# Nanobody swaps against a TIR domain-containing protein

Target, a TIR domain-containing protein: MGMKKQVFLSFSAEDLLQVRGLRLLKDNPNLELDFYDESIREVIDSKDADYIKRVIREKIRRSSVTVCLIGETTYKSKWVDWELETSDQEGNKIIVMALKGIDSAVLPKFAKENDMTFYEWNPELFAKLI

Starting nanobody, numbered sequentially along its chain: QVQLQESGGGLVQAGGSLRLSCAASGSNFRIYEMGWYRQAPGKEREQVAGITSKGITNYADSVKGRFTISRDNDTVYLQMNSLKPEDTAVYYCAAFVTADEDDSRLRRYWGQGTQVTVSS

Computed backbone of the complex, before any changes:
């Protein structure tokens, strides 16, 4: 069975460029990473956000694992909170990992409330946990 | 405020063993992840081993099978067996910690380091 793991990445819009640079994870032939590859500036409860939610939910549905990548502003993102709640509703395994270079971070509400395991940045461990 | 204190470093012959300890102290803190890093002269600091609050461990490829990380409450240990000269470095304890159990802000703290020297 040589299936690829379909992984959805949840992160703050401020970290988009760093997430785009995660080429080391793409070198793993057993992984397929997906994420919303635009900076989301829309307010999550606005009419303009409805199409973005539909796109993201489909990406989550196609994935089996959601990885929340924690940067300095991730906890402020209502989009990250929505993505984690949606991932739970869709039955995805959820992993919480700090981005490289993070020495201080606030856990997103969903991760704190569910007592989720926090991981320091480690691309080898990332590949093993999914 | 949390303080991390390493102990157990020293001089050992190649093939020997050392056990490092790191105790976290302070008031009303919770540790989410602890680990060991090392830095040899002229090189960048690298992670050697890590352990999460749920006991999940990870190791650098260079030490797998020789080093074992373990944790007892707020103390982390690194058992180093079959030591090689290339293991010579200052070893640092690190942890991601919240100020109390209700705080969601994790901060990375570092110990002062302990020297490990492996002679050939």
């Amino acid at each position: 069975m040589g299936m690829k793991k379909q992984v959805f990445l949840s992160f703050s819009a401020e970290d988009l460029l760093q997430v785009r640079g995660l080429r080391l994870l793409k070198d793993n032939p057993n992984l397929e990473l997906d994420f919303y590859d635009e900076s989301i500036r829309e307010v999550i409860d606005s009419k303009d956000a409805d199409y973005i939610k539909r796109v993201i939910r489909e990406k989550i549905r196609r994935s089996s694992v959601t990885v929340c990548l924690i940067g300095e502003t991730t906890y402020k993102s209502k989009w990250v909170d929505w993505e984690l709640e949606t991932s739970d509703q869709e039955g995805n395994k959820i992993i919480v990992m700090a981005l490289k270079g993070i020495d201080s971070a606030v856990l997103p509400k969903f991760a704190k409330e569910n007592d989720m395991t926090f991981y320091e940045w480690n691309p080898e461990l990332f590949a093993k946990l999914i | 405020q949390v303080q991390l204190q390493e102990s157990g470093g020293g001089l050992v012959q190649a093939g020997g063993s050392l056990r490092l300890s790191c105790a976290a102290s302070g008031s009303n803190f919770r540790i989410y992840e602890m680990g060991w890093y090392r830095q040899a002269p002229g090189k960048e600091r690298e992670q050697v081993a890590g352990i999460t609050s749920k006991g999940i461990t990870n190791y650098a490829d260079s030490v797998k099978g020789r080093f074992t990380i373990s944790r007892d409450n707020d103390t982390v240990y690194l058992q180093m067996n079959s030591l090689k000269p290339e293991d010579t470095a200052v070893y640092y304890c690190a942890a991601f910690v919240t100020a109390d159990e209700d705080d969601s802000r994790l901060r990375r703290y570092w110990g002062q380091g302990t020297q490990v020297t492996v002679s050939s």

Every structure and effect described here is computed, and none rests on a binding measurement.

## Design 1: D102W/S104L/R105F

The starting nanobody is the first reference. In its CDR3, D102 grazes target K112, S104 pairs backbones with target L107, and R105 hydrogen-bonds to target S104 and rests against V106. What happens when all three turn hydrophobic?

Result: The modelled interaction gets much weaker, with no reliable placement on the target. The loop may need some of its polar character.

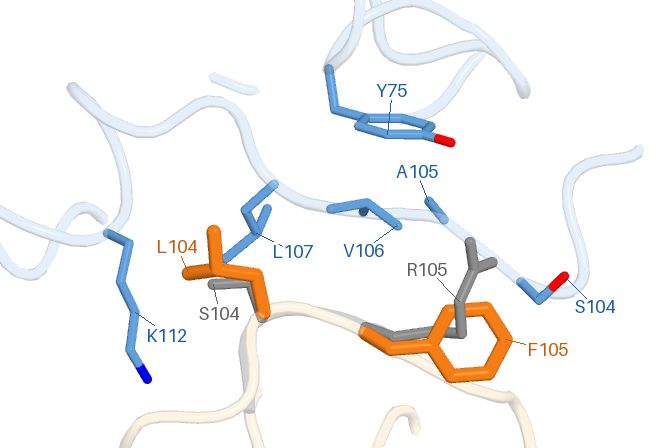
S104L/R105F near target S104, V106 and L107, with old side chains gray, new ones orange and target residues blue. In every panel, a dashed line is a polar contact in that particular model; the discussion ignores those that don't recur across predictions.

## Design 2: R30D/Y32F/I56V

Binder R30 forms a salt bridge with target D115 but lies near the like-charged K112. Binder Y32 contacts target L107 and F118, and I56 contacts target Y119. How does a charge reversal with two trims fare?

Result: Predicted binding is about unchanged, and the reference stays. D30 and F32 make no lasting contact and V56 only brushes target Y119, suggesting that the old contacts contribute little.

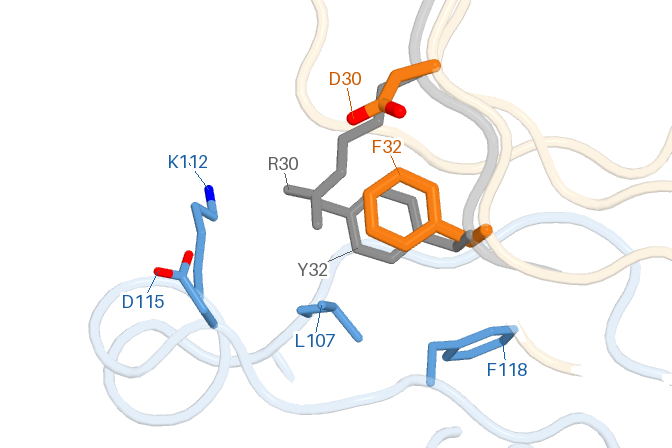
R30D/Y32F beside target L107, K112, D115 and F118.

## Design 3: Y32M/I56D/N58Y

Binder Y32 lies against target L107 and F118, and I56 against target Y119. N58 hydrogen-bonds to target N122 and touches L125. What do methionine, aspartate and tyrosine do here?

Result: The design ranks about level and is not kept. D56 hydrogen-bonds to target Y119, while Y58 bonds to target E120 and covers N122 and L125. Looser packing at M32 may offset these gains.

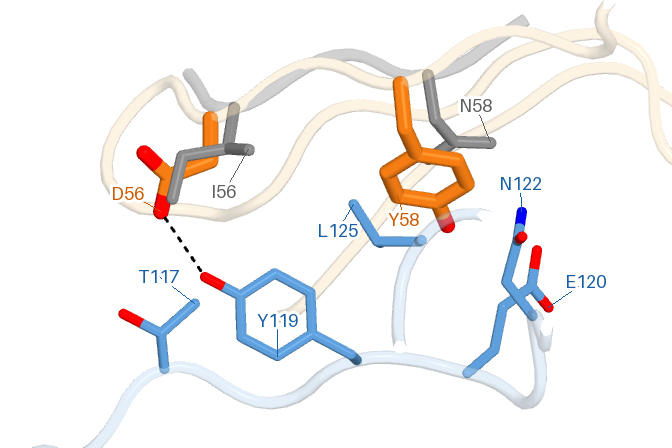
I56D/N58Y beside target Y119, E120, N122 and L125.

## Design 4: R105Y/L106Q/R107Q

Binder R105 contacts target S104 and V106, and R107 skims target D103 and S104. Between them, L106 pairs backbones with target A105 and nestles against L107 and F118. How do neutral polar replacements compare?

Result: They are predicted to diminish binding sharply, and no dependable pose emerges. Glutamine may suit the hydrophobic patch poorly, though two positive charges also disappear.

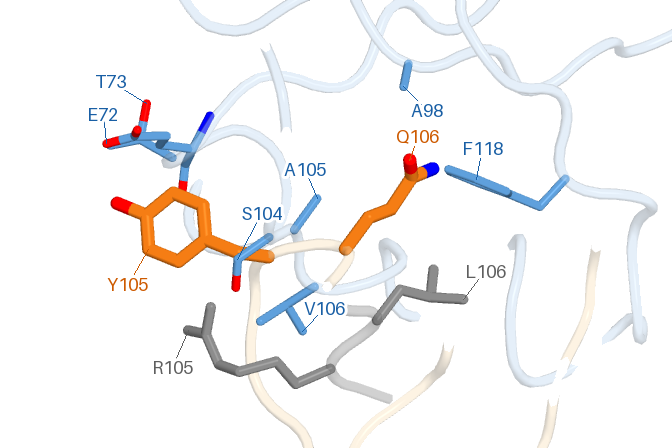
R105Y/L106Q laid onto the reference pose, near target S104, A105, V106 and F118.

## Design 5: Y32F/S104L/R108K

Binder Y32 touches target L107 and F118, and binder S104 bonds to the target's L107 backbone. R108 forms salt bridges with target D103 and E120 and bonds to the backbones of I102 and D103. What follows from swaps that preserve charge?

Result: This is expected to be a weaker binder, and its pose is uncertain. Lysine may be unable to reproduce arginine's several bonds, but S104L, shared with design 1, could also be responsible.

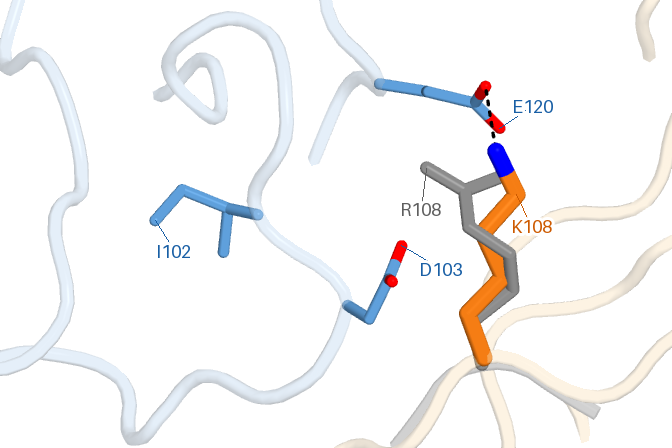
R108K beside target I102, D103 and E120.

## Design 6: I56L/D102H/L106M

Binder I56 touches target Y119, D102 grazes target K112, and L106 meets target A105, L107 and F118. Does reshaping two hydrophobic side chains and removing an acid matter?

Result: The modelled interaction holds about steady, so the reference remains. L56 additionally reaches target L125, and H102 has no stable contact. M106 keeps leucine's backbone bond and packing, so another flexible hydrophobic residue seems acceptable there.

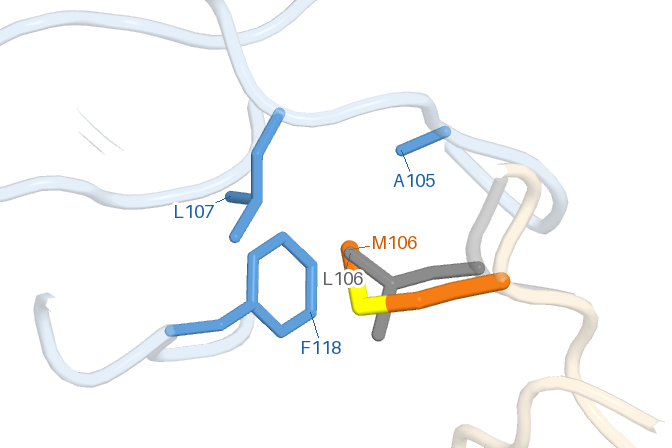
L106M beside target A105, L107 and F118.

## Design 7: N58Y/T98S/S104G

Binder N58 contacts target N122 and L125, T98 has no steady partner, and binder S104 pairs backbones with target L107. What comes of enlarging the first and shrinking the others?

Result: The swaps are predicted to boost binding greatly, and this becomes the reference. Y58 spreads across target N122, E124 and L125, S98 remains unengaged, and G104 brushes target A105. The ring's broad surface plausibly helps. However, N58Y brought no net gain in design 3, so either its companions there masked a benefit or those here contribute.

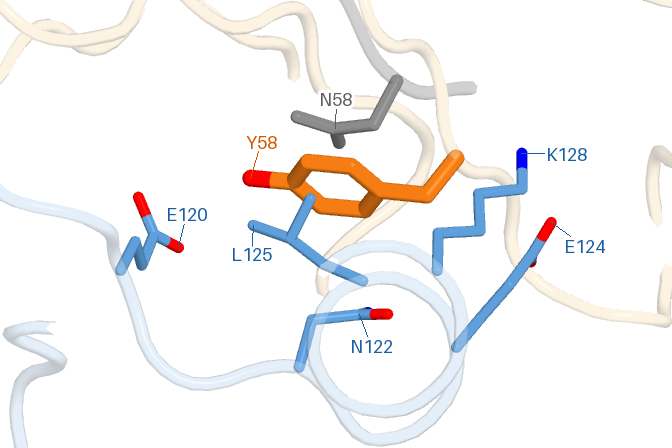
N58Y beside target E120, N122, E124 and L125.

## Design 8: V97A/D100S/D103S

Binder V97 and D100 lack steady contacts, and binder D103 only grazes target K112. What effect do smaller, neutral residues have?

Result: The design ranks higher and becomes the reference. The swapped positions gain no contacts, although the binder's L106 backbone now bonds to target S104. Direct contacts explain little; loop shape or reduced negative charge may matter.

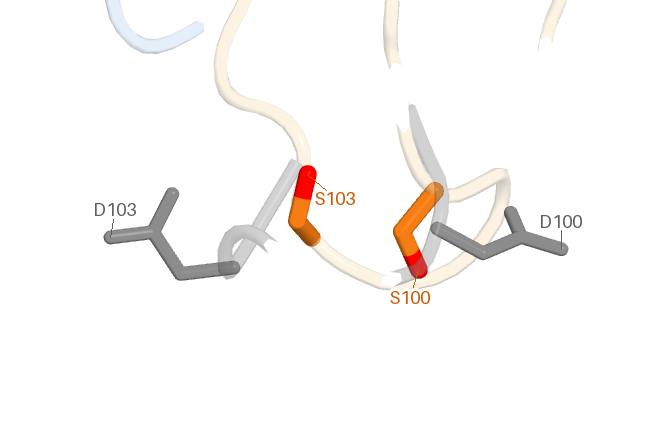
D100S/D103S, with no target residue near enough to draw.

## Design 9: E33V/A99E/E101R

Binder E33 bonds to the backbone of target E120 while lying against its like-charged side chain. Binder A99 and E101 have no steady partners. How does rearranging these charges play out?

Result: The modelled interaction gets stronger, and all three swaps enter the reference. V33 sits against target Y119 and E120, binder F96 shifts its contacts toward target I102 and S104, and E99 and R101 stay unengaged. Relief of repulsion between the acids is a likely contributor, though E33V is not tested alone.

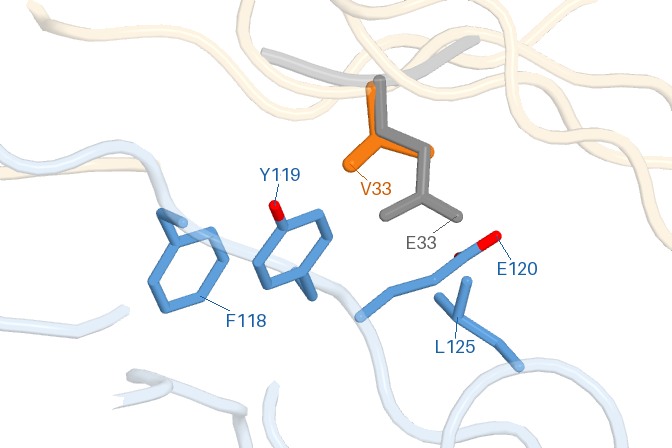
E33V beside target F118, Y119 and E120.

## Design 10: T52N/Y58S/Y59E

Binder T52 touches target Y119 and L125. Y58 hydrogen-bonds to target E120 and also covers N122, E124 and L125, while Y59's backbone bonds to target E124. What do asparagine, serine and glutamate bring?

Result: The design ranks far lower. S58 makes only a hydrogen bond to target N122, N52 is left with glancing contacts, and E59 disengages. Lost ring packing probably hurts, as may an acid near target E124.

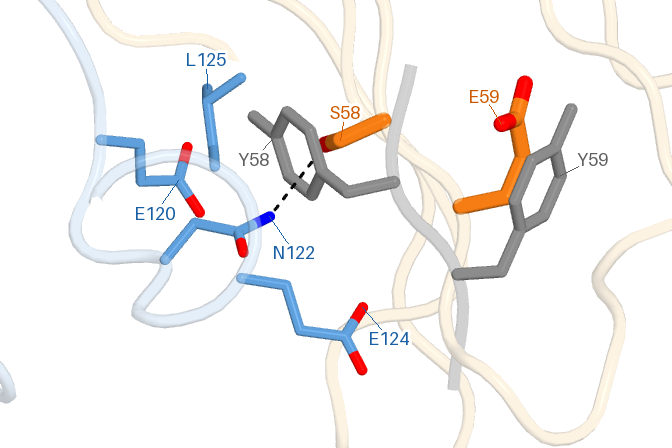
Y58S/Y59E beside target E120, N122, E124 and L125.

## Design 11: Y59N/R107F/R108L

Binder Y59 bonds through its backbone to target E124, R107 skims target D103 and S104, and R108 bridges target D103 and E120. What happens with asparagine at 59 and both arginines made hydrophobic?

Result: The swaps are predicted to diminish binding. N59 loses its backbone bond, and F107 leans on target S104. L108 keeps the backbone pairing with target D103 but neither salt bridge. Together with design 5, this suggests a preference for arginine at 108.

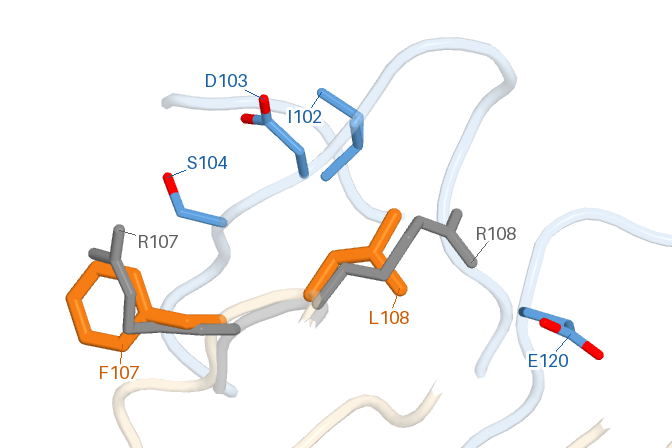
R107F/R108L beside target I102, D103, S104 and E120.

## Design 12: Y32L/Y58S/Y59F

Binder Y32 now rests on target T117 and F118, Y58 covers target E120, N122, E124 and L125, and Y59's backbone bonds to target E124. What does replacing all three tyrosines do?

Result: A much weaker binder is expected. L32 retains only target F118, S58 only target L125, and F59 loses the backbone bond. No acid is introduced this time, which strengthens the case that the ring at 58 matters.

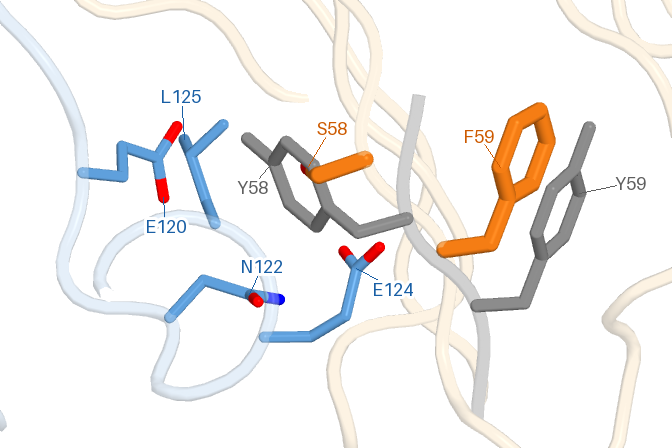
Y58S/Y59F beside target E120, N122, E124 and L125.

## Design 13: V33K/I56F/T57Y

Binder V33 lies against target Y119 and E120, I56 touches target L125, and T57's backbone bonds to target K128. How do a lysine near the target's acid and two added rings fare?

Result: The modelled interaction gets far weaker, with no trustworthy pose. Lysine might in principle pair with target E120, but three larger side chains may crowd the interface.

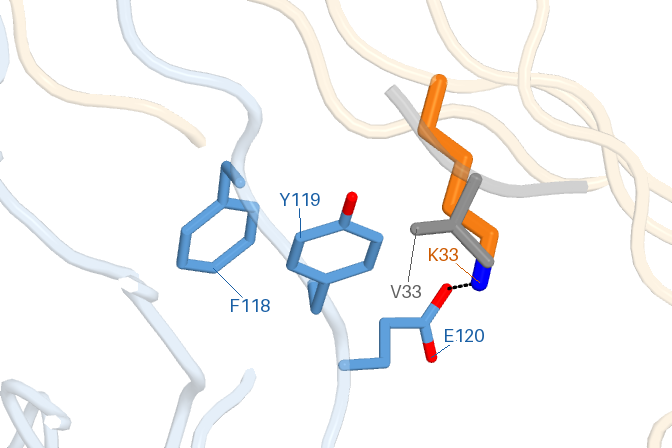
V33K beside target F118, Y119 and E120.

## Design 14: T52D/T57K/R105K

Binder T52 contacts target Y119 and L125, T57's backbone bonds to target K128, and R105 rests on target V106. What follows from an aspartate and two lysines?

Result: The design ranks lower. Both lysines preserve the old contacts. D52 gains a hydrogen bond to target Y119 but leaves L125, as does binder I56. A charge at 52 may disturb this largely hydrophobic patch.

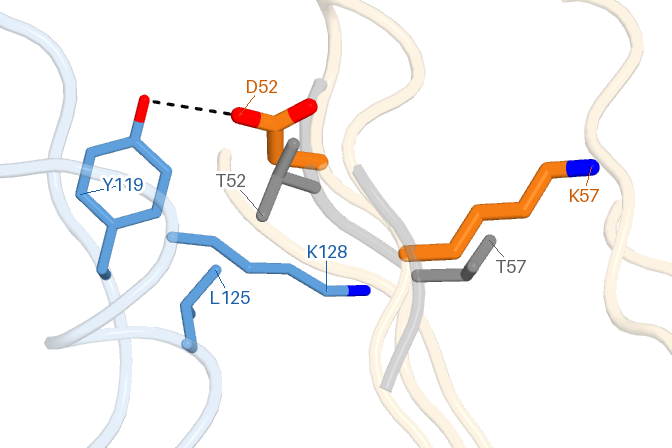
T52D/T57K beside target Y119, L125 and K128.

## Design 15: T57S/Y58E/F96G

Binder T57 bonds through its backbone to target K128, Y58 spans target E120, N122, E124 and L125, and F96 contacts target I102, D103, S104 and F118. What if all three shrink, one becoming acidic?

Result: This is predicted to diminish binding greatly, and the nanobody cannot be placed with confidence. Removing two rings probably leaves gaps, and target E120 and E124 may repel E58.

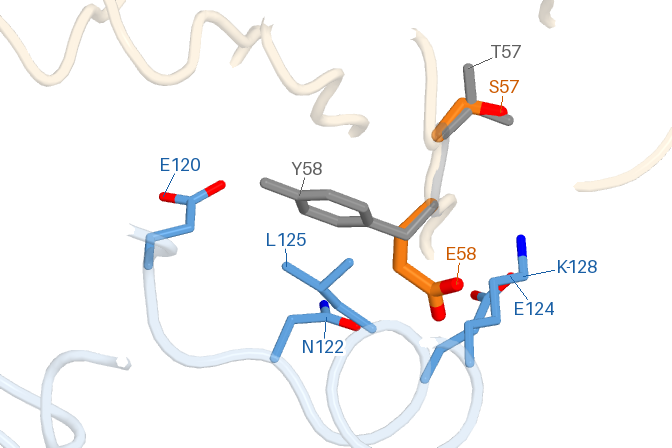
T57S/Y58E laid onto the reference pose, near target E120, E124, L125 and K128.

## Design 16: R30D/Y58L/Y59G

Binder R30 forms a salt bridge with target D115, Y58 covers target E120, N122, E124 and L125, and Y59's backbone bonds to target E124. How do aspartate, leucine and glycine compare?

Result: This is expected to be a far weaker binder. D30 disengages, L58 reaches only target L125, and G59 merely brushes target K128. Since R30D was tolerated in design 2, the lost tyrosines are the likelier cause.

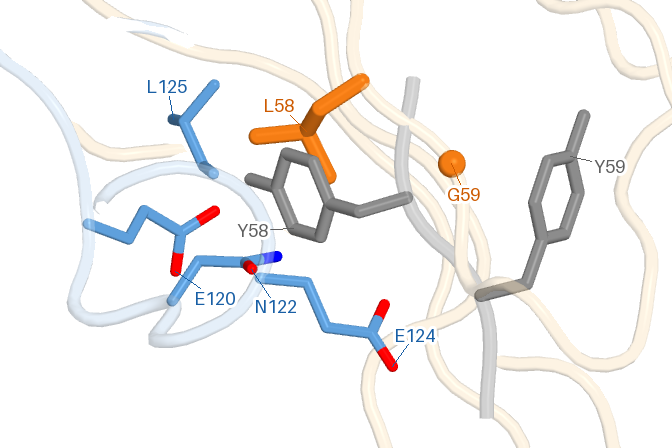
Y58L/Y59G beside target E120, N122, E124 and L125.

## What this target wants from a binder

Design 9 is the best overall and ranks far above the start, carrying E33V/N58Y/V97A/T98S/A99E/D100S/E101R/D103S/S104G.

Its sequence: QVQLQESGGGLVQAGGSLRLSCAASGSNFRIYVMGWYRQAPGKEREQVAGITSKGITYYADSVKGRFTISRDNDTVYLQMNSLKPEDTAVYYCAAFASESRDSGRLRRYWGQGTQVTVSS

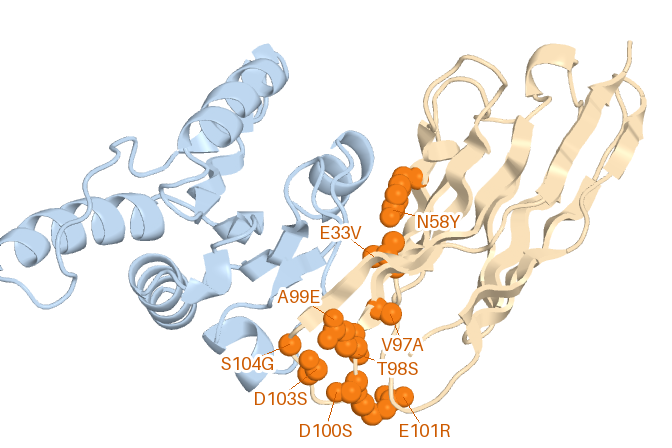
The final complex, with the target pale blue, the binder pale orange and side chains that differ from the start as orange spheres.

The swaps came in groups, so preferences at single positions are inferences. Around target Y119 to L125, the predictions favor tyrosine at binder 58 for broad packing and a hydrogen bond, with compact, uncharged residues at 33 and 52. Backbone bonds from binder T57 and Y59 and polar contacts from framework Y37, Q47 and K64 surround them.

In CDR3, they favor an aromatic F96, leucine or methionine at 106 against target L107 and F118, and arginine at 108 between target D103 and E120. Binder 104, 106 and 108 pair backbones with target L107, A105 and D103, with a small residue preferred at binder 104.

Binder 30, 32 and 56 appear more forgiving. The predictions argue against losing the ring at 58, placing charges at 33 or 52, adding bulk at 104, making 106 polar or replacing R108.